Student: The target is the beta-barrel protein YwiB from Paenibacillus: MSNKKNVRIRITSVAGQESIIQEARGELYIREGKVYVLYQETSEEMGSTSTMVKAGPEELKITRKGQVGSEQTFVAGHSRTGWYRMPQGSLPMETRTRTYVRNLQDGIGVIDWSYDLYVGEEHAGLYILSLTIQEDVR

The starting minibinder is: MARRVYPVVKNGVLVLYFEVDDDAVEVVRIDLKTSELYYYPAYGLPPGRRSFERLARRFARRYRRRR

Predicted complex (target, then binder):
């Protein structure tokens, strides 16, 4: 039985009064109760970058490889240290996750999360995100 | 532990660094005369353009108050 599906995703990211909406096509698979979504970033600023979303029951991890390199982990009520690749080295960043809700049926549905971002002692922003995953029928 | 964010000002430009132990990573730059910003790619994602801009302007404001 194949675990892979073609999907369309939509990501809404809200920070302050700014809202960013991204859409992409990707692949979805499920292993050991975790949902994985792999897609290519489509914005010009991201260049040739692959993104993996790993959505567990209580942990969300987002990893980027390519022109943009980063890794962030989100666990509601907890702080996790991730990183963002800069020309001069990796910038450590802290995510303090407020909410994480996974409403998926066979990987299809919606993932909502929110967090505060810190760079050292500096609060760098509050982010509210929604990822919608739909089957991509071709 | 040397995990701090600090500004360096040279030739009218404030450069914000994050220091980890013996290393330093440039976060963002702001021209103190024009308020123009320089930040790296992927500003449309976390940490996001607004996060780096907010940090740069906060530190520029602190620097201007001390003068």
């Amino acid at each position: 039985m194949s675990n892979k599906k073609n999907v369309r995703i939509r990501i809404t990211s809200v920070a302050g009064q700014e809202s960013i909406i991204q859409e992409a096509r990707g692949e979805l698979y499920i292993r050991e109760g975790k949902v994985y979504v792999l897609y290519q970033e489509t914005s010009e600023e991201m260049g040739s970058t692959s993104t993996m979303v790993k959505a567990g029951p209580e942990e969300l991890k987002i990893t980027r490889k390519g022109q943009v390199g980063s890794e962030q982990t989100f666990v509601a009520g907890h702080s996790r240290t991730g990183w963002y690749r800069m020309p001069q080295g990796s910038l450590p960043m802290e995510t303090r996750t407020r909410t994480y809700v996974r409403n998926l049926q066979d990987g299809i549905g919606v993932i909502d999360w929110s967090y505060d971002l810190y760079v050292g002692e500096e609060h760098a922003g509050l982010y509210i995100l929604s990822l919608t995953i739909q089957e991509d029928v071709r | 532990m040397a995990r701090r964010v600090y500004p360096v000002v040279k030739n009218g430009v404030l450069v914000l660094y994050f220091e980890v132990d013996d290393d330093a990573v440039e976060v963002v730059r702001i021209d103190l005369k024009t308020s123009e910003l320089y930040y790296y790619p992927a500003y449309g994602l976390p940490p996001g353009r607004r996060s780096f801009e907010r940090l740069a302007r906060r530190f520029a404001r602190r620097y201007r108050r001390r003068r």

Tutor: Every structure and outcome here is computed, so each effect on binding is a presumably sensible guess rather than a measurement.

Student: What happens with proline in place of the binder's Tyr40, tyrosine in place of Ala42 and serine in place of Pro47?

Tutor: This mutant comes out behind the start in the prediction, with no reliable placement. Originally Tyr40 rests on target Pro87 and Pro47 on target Leu117. Losing that nonpolar contact may hurt, but no change is isolated.

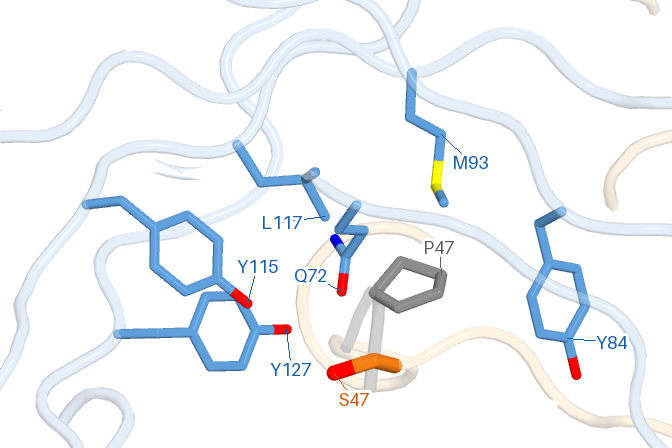
Serine in place of Pro47, overlaid on the earlier pose near target Leu117 and Tyr127, with the old side chain gray, the new orange and target residues blue. These views use one predicted model apiece and draw its polar contacts as dashes; a bond that most other predictions lack is treated as absent in the text.

Student: And isoleucine in place of Phe18, isoleucine in place of Leu45 and glutamate in place of Phe52?

Tutor: It falls far behind the incumbent, the best design so far. Both phenylalanines cover target Leu91, and Phe18 also reaches target Pro92 and Val119. The new pose is uncertain, but less bulk and an added charge probably suit this greasy patch poorly.

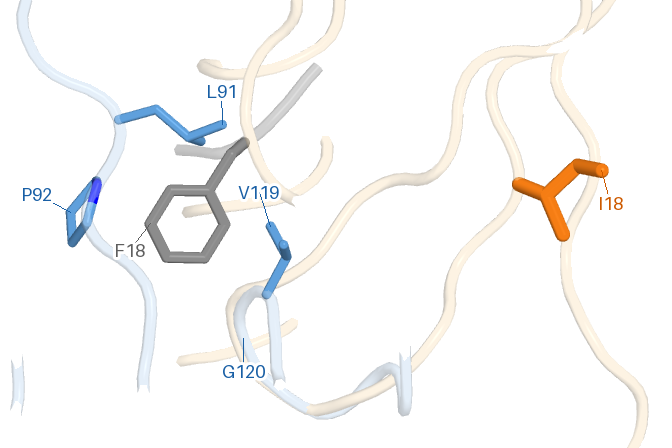
Isoleucine in place of Phe18, overlaid near target Leu91, Pro92 and Val119.

Student: What about alanine in place of Pro41, tyrosine in place of Ala42 and serine in place of Pro47?

Tutor: That comes out behind, without a dependable pose. Pro41 and Ala42 only graze the target in the incumbent. Tyr40 stays this time, which casts suspicion on the two changes shared with the first mutant.

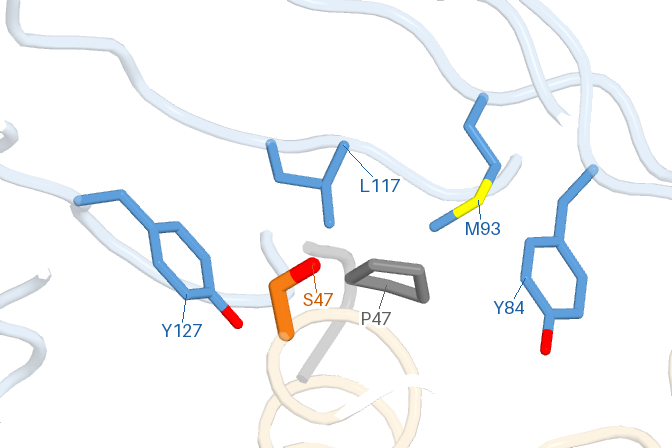
Serine in place of Pro47, near target Met93, Leu117 and Tyr127.

Student: Lysine in place of Glu26, histidine in place of Tyr43 and alanine in place of Arg62?

Tutor: The prediction puts it behind and cannot place it firmly. Alanine cannot keep Arg62's salt bridge to target Glu122, a plausible cost, since the other two positions have little contact to lose.

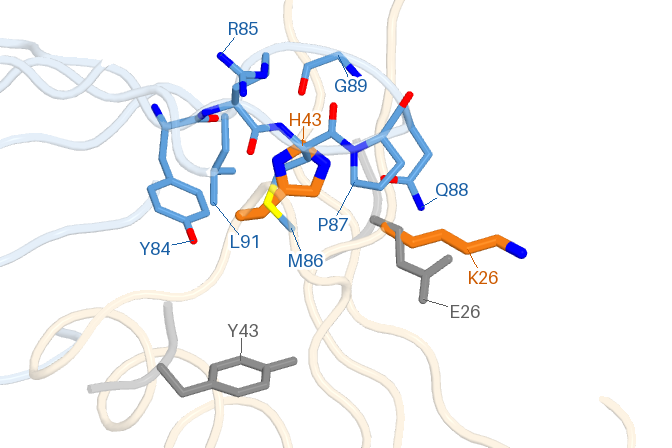
Histidine in place of Tyr43 and lysine in place of Glu26, overlaid near target Met86 and Gln88.

Student: Phenylalanine in place of Tyr40, isoleucine in place of Pro47 and tyrosine in place of Arg62?

Tutor: Far behind, with the pose unresolved. The charge pairing with target Glu122 goes again, as does a proline that may steady the start of the binder's helix.

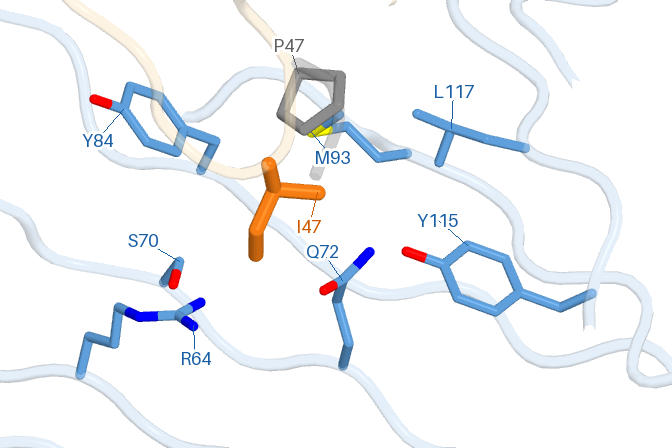
Isoleucine in place of Pro47, near target Met93, Tyr115 and Leu117.

Student: How about phenylalanine in place of Ser51, methionine in place of Leu55 and lysine in place of Phe59?

Tutor: This also lands far behind. Ser51 hydrogen-bonds to target Tyr127 and the backbone of target Ala124, while Leu55 lies against target Val119. A bulky ring may not fit there, though no trustworthy pose confirms it.

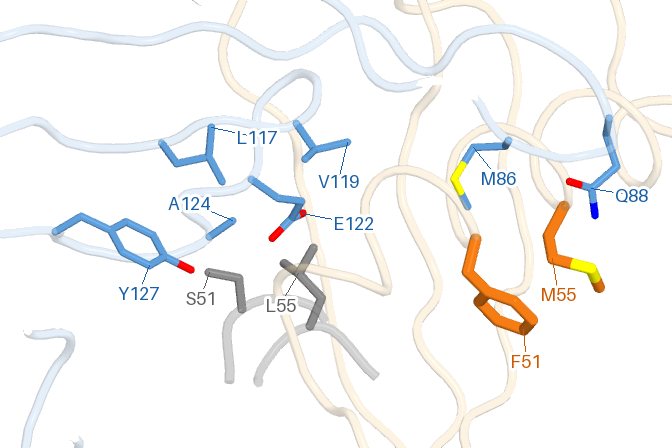
Phenylalanine in place of Ser51 and methionine in place of Leu55, overlaid near target Val119, Ala124 and Tyr127.

Student: Methionine in place of Ala42 and asparagine in place of Ser51?

Tutor: It comes out behind, its position unclear. Asparagine is polar but may be too long to reproduce serine's hydrogen bonds. Methionine could also crowd target Tyr84, which Ala42 just brushes.

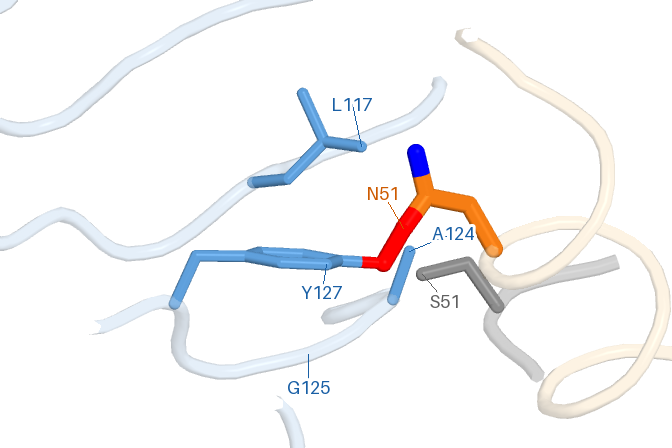
Asparagine in place of Ser51, near target Ala124 and Tyr127.

Student: Proline in place of Glu26 and serine in place of Leu45?

Tutor: Behind again, with no settled pose. Leu45 touches target Met46, and serine offers less surface. Proline, lacking a backbone NH, may also disturb the binder's third strand.

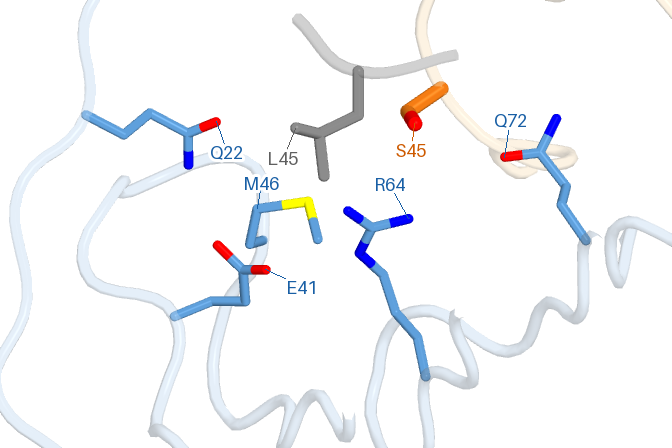
Serine in place of Leu45, overlaid near target Met46 and Arg64.

Student: What about leucine in place of Val5, arginine in place of Glu19 and isoleucine in place of Val25?

Tutor: This comes out far ahead in the prediction and becomes the incumbent. Leu5 keeps valine's contacts with target Val119 and Glu122 and adds a backbone hydrogen bond to target Glu121, which binder Arg3 and Arg4 now engage too. Ile25 extends from target Met86 to Gly89 and Ser90. Slightly larger nonpolar side chains on these strands probably fill the interface better. Position 19 has no lasting contact before or after, though it could contribute indirectly.

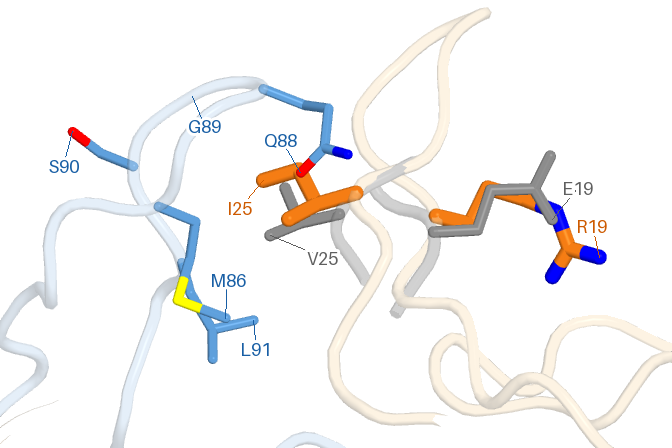
Isoleucine in place of Val25 and arginine in place of Glu19, with target Met86, Gly89 and Ser90.

Student: Valine in place of Glu26, glycine in place of Pro47 and valine in place of Leu55?

Tutor: It drops far behind the new incumbent and lacks a convincing pose. Pro47 sits against target Met93 and Leu117, and Leu55 against target Val119, Glu122 and Ala124. Shrinking both may leave gaps, and glycine may loosen the helix.

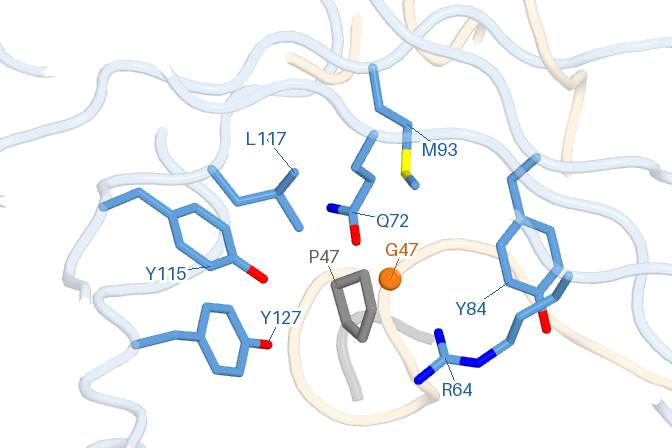
Glycine in place of Pro47, overlaid near target Met93 and Leu117.

Student: Phenylalanine in place of Arg4 and arginine in place of Tyr43?

Tutor: Far behind, with its placement in doubt. In the incumbent, Tyr43 leans on target Met86, which probably prefers a ring to a charge. Arg4 bonds to target Glu121 through its backbone, so that contact doesn't explain a side-chain preference.

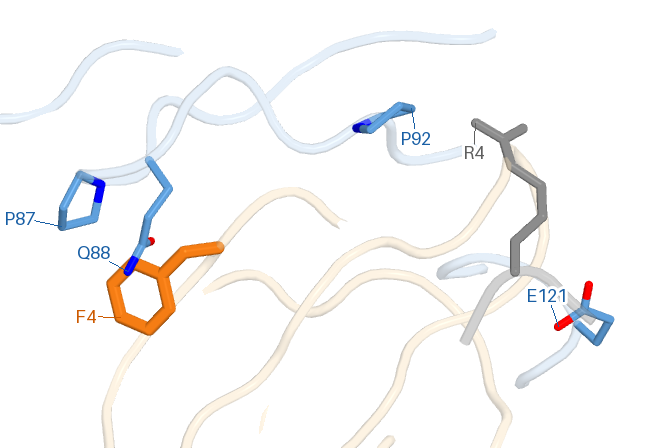
Phenylalanine in place of Arg4, overlaid with target Pro92 and Glu121.

Student: Valine in place of Leu5, glycine in place of Arg49 and arginine in place of Ser51?

Tutor: The mutant ends up far behind, without a credible pose. It undoes the leucine, removes Arg49's salt bridge to target Glu45, and puts a long side chain where serine fits against target Ala124. Any of these could matter.

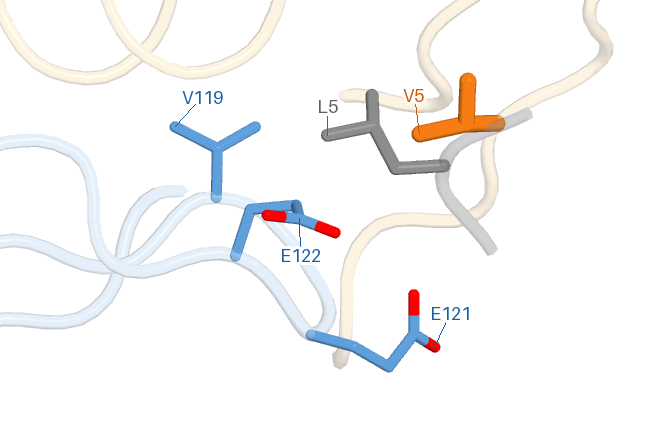
Valine in place of Leu5, overlaid near target Val119, Glu121 and Glu122.

Student: And serine in place of Leu45, glutamate in place of Pro46 and aspartate in place of Pro47?

Tutor: It comes out ahead, and all three carry forward. Asp47 trades proline's nonpolar contacts for hydrogen bonds to target Ser13 and Tyr115, plus a backbone bond to target Tyr127, suggesting that nearby hydroxyls welcome a carboxylate. Position 46 moves from target Tyr127 to Ile20, though its new charge lies close to target Glu45. Ser45, also present in an earlier losing mutant, makes only faint contact.

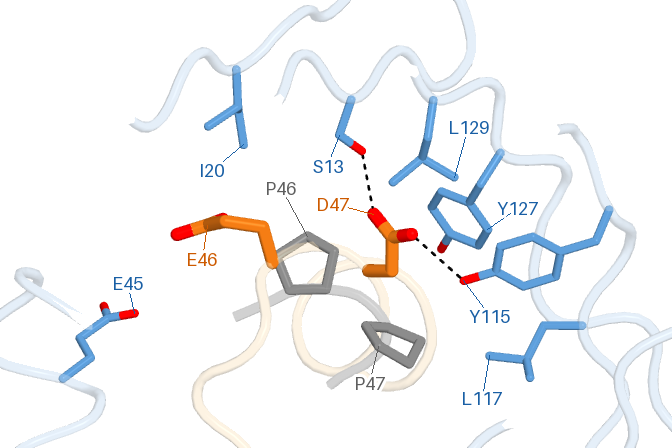
Aspartate in place of Pro47 and glutamate in place of Pro46, near target Ser13, Ile20, Tyr115 and Tyr127.

Student: Methionine in place of Gly44 and glutamine in place of Arg58?

Tutor: This pair moves ahead, giving a new incumbent. Position 44 switches its backbone hydrogen bond from target Tyr84 to the backbone of target Glu45. Gln58 gives up a salt bridge to target Glu122 but still bonds to the backbone of target His123. Binder Tyr40, Pro41 and Tyr43 gain contact with target Gln88, Met86 and Met46 respectively, so a better-seated loop may be the reason.

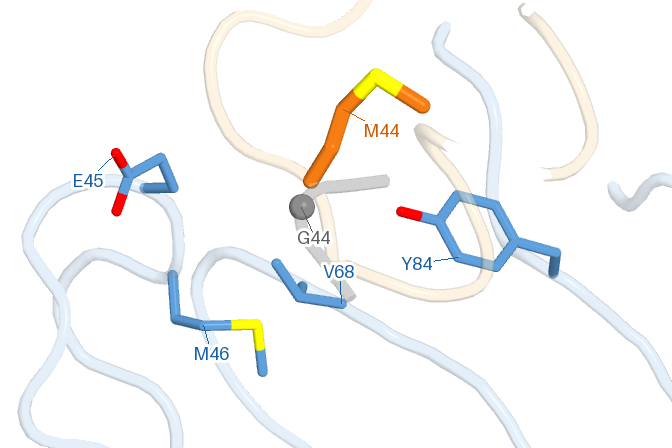
Methionine in place of Gly44, near target Glu45, Met46 and Tyr84.

Student: Asparagine in place of Ala2, aspartate in place of Tyr43 and phenylalanine in place of Met44?

Tutor: The prediction leaves it far behind. Tyr43 spreads over target Glu45, Met46, Gly47 and Gln67, whereas aspartate hardly reaches the surface and may be repelled by that glutamate. Phe44 settles on target Tyr84 and Met86, and the binder shifts, parting its Tyr40 from target Pro87. Position 2 makes no steady contact either way.

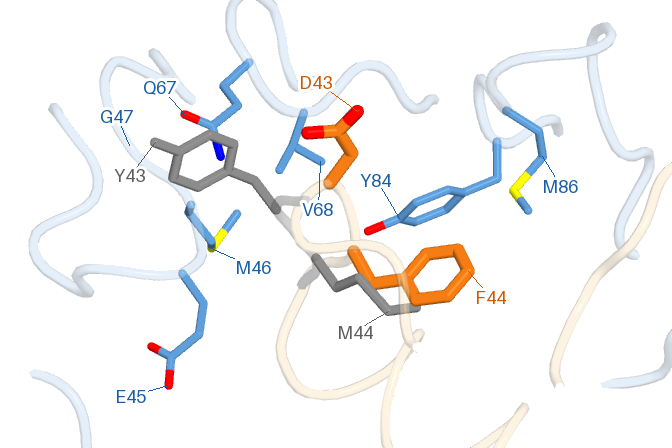
Aspartate in place of Tyr43 and phenylalanine in place of Met44, near target Glu45, Gln67 and Tyr84.

Student: Isoleucine in place of Ser51, asparagine in place of Arg54 and histidine in place of Phe59?

Tutor: It comes out far behind, which the local contacts don't explain. Ile51 meets target Met93, Leu117 and Tyr127, while Asn54 and His59 exchange packing for hydrogen bonds to target Ala124 and Glu122. The cost may lie elsewhere, as binder Arg3 loses its salt bridge to target Glu122, and binder Glu26 and Tyr40 let go of target Gln88.

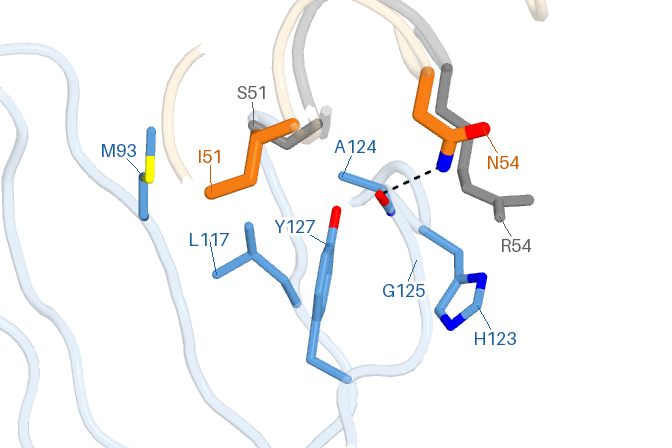
Isoleucine in place of Ser51 and asparagine in place of Arg54, near target Leu117, Ala124 and Tyr127.

Student: How about histidine in place of Ile25, methionine in place of Tyr40 and isoleucine in place of Asp47?

Tutor: That falls behind. His25 hydrogen-bonds to target Gln88 but leaves target Met86, and Met40 loses the ring's hold on target Pro87 and Gln88. Ile47 still touches target Tyr127 but lacks the salt bridge to target Arg64 that Asp47 makes in the incumbent. The new bonding probably cannot repay these losses.

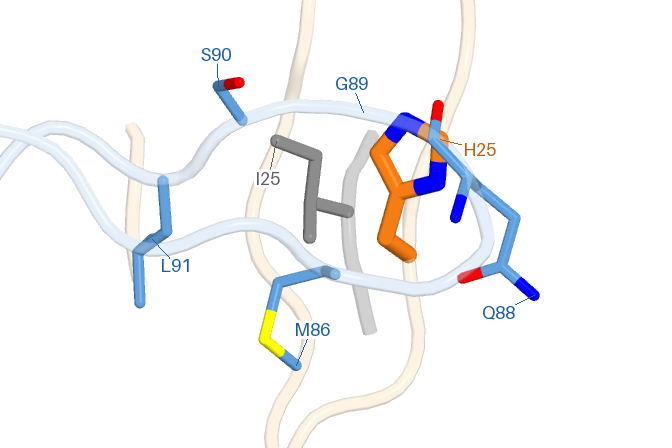
Histidine in place of Ile25, near target Met86, Gln88 and Gly89.

Student: Threonine in place of Ser45, isoleucine in place of Phe52 and tyrosine in place of Arg54?

Tutor: It comes out about level, so the incumbent stays. Thr45 adds packing against target Arg64 and Tyr84, position 52 moves from target Met86 and Leu91 to Met93, and Tyr54 keeps target Ala124 but not Gly125. Gains and losses may cancel.

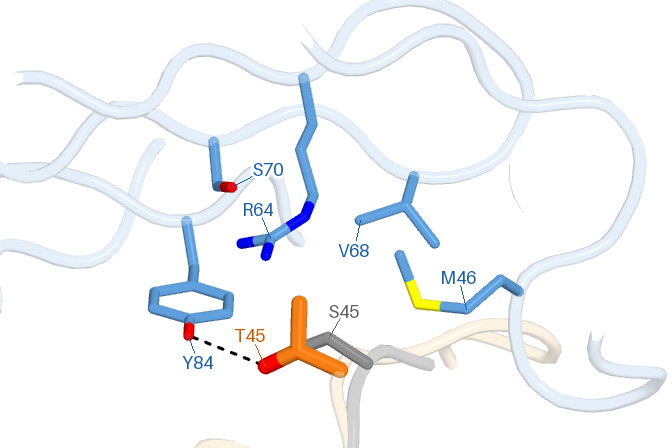
Threonine in place of Ser45, near target Met46, Arg64 and Tyr84.

Student: Which design is best overall?

Tutor: The incumbent, far ahead of the start in the prediction and with a confidently modelled interface. It carries Leu5, Arg19, Ile25, Met44, Ser45, Glu46, Asp47 and Gln58: MARRLYPVVKNGVLVLYFRVDDDAIEVVRIDLKTSELYYYPAYMSEDGRRSFERLARQFARRYRRRR

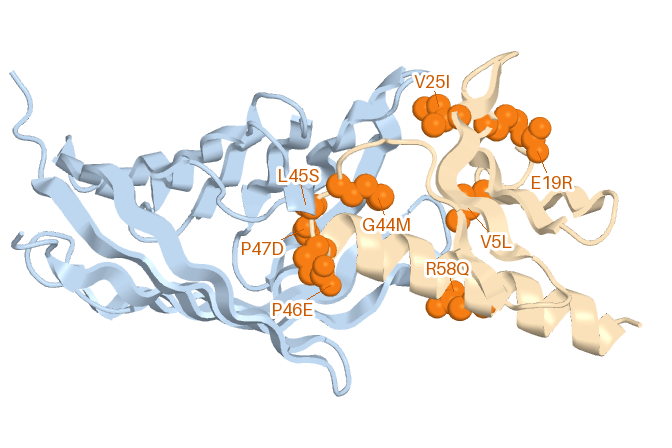
The final complex, with the target pale blue, the binder pale orange and side chains that differ from the start as orange spheres.

Student: So what does this target want from a binder?

Tutor: The predictions favor ample nonpolar side chains at binder positions 5, 18, 25, 27, 52 and 55, covering target Met86, Leu91, Pro92 and Val119. In the binder's loop, they favor aromatic rings, with Tyr40 on target Pro87 and Tyr43 on target Met46. Polar contacts complete the site: binder Asp47 pairs with target Arg64, binder Arg50 with target Glu18, and binder Arg3 and Arg62 with target Glu122, while a small serine at binder position 51 sits by target Tyr127.

They disfavor enlarging binder Ser51, replacing either of those loop tyrosines, or putting charge on the nonpolar patch. Because the changes come in groups, each preference for a single position remains an inference.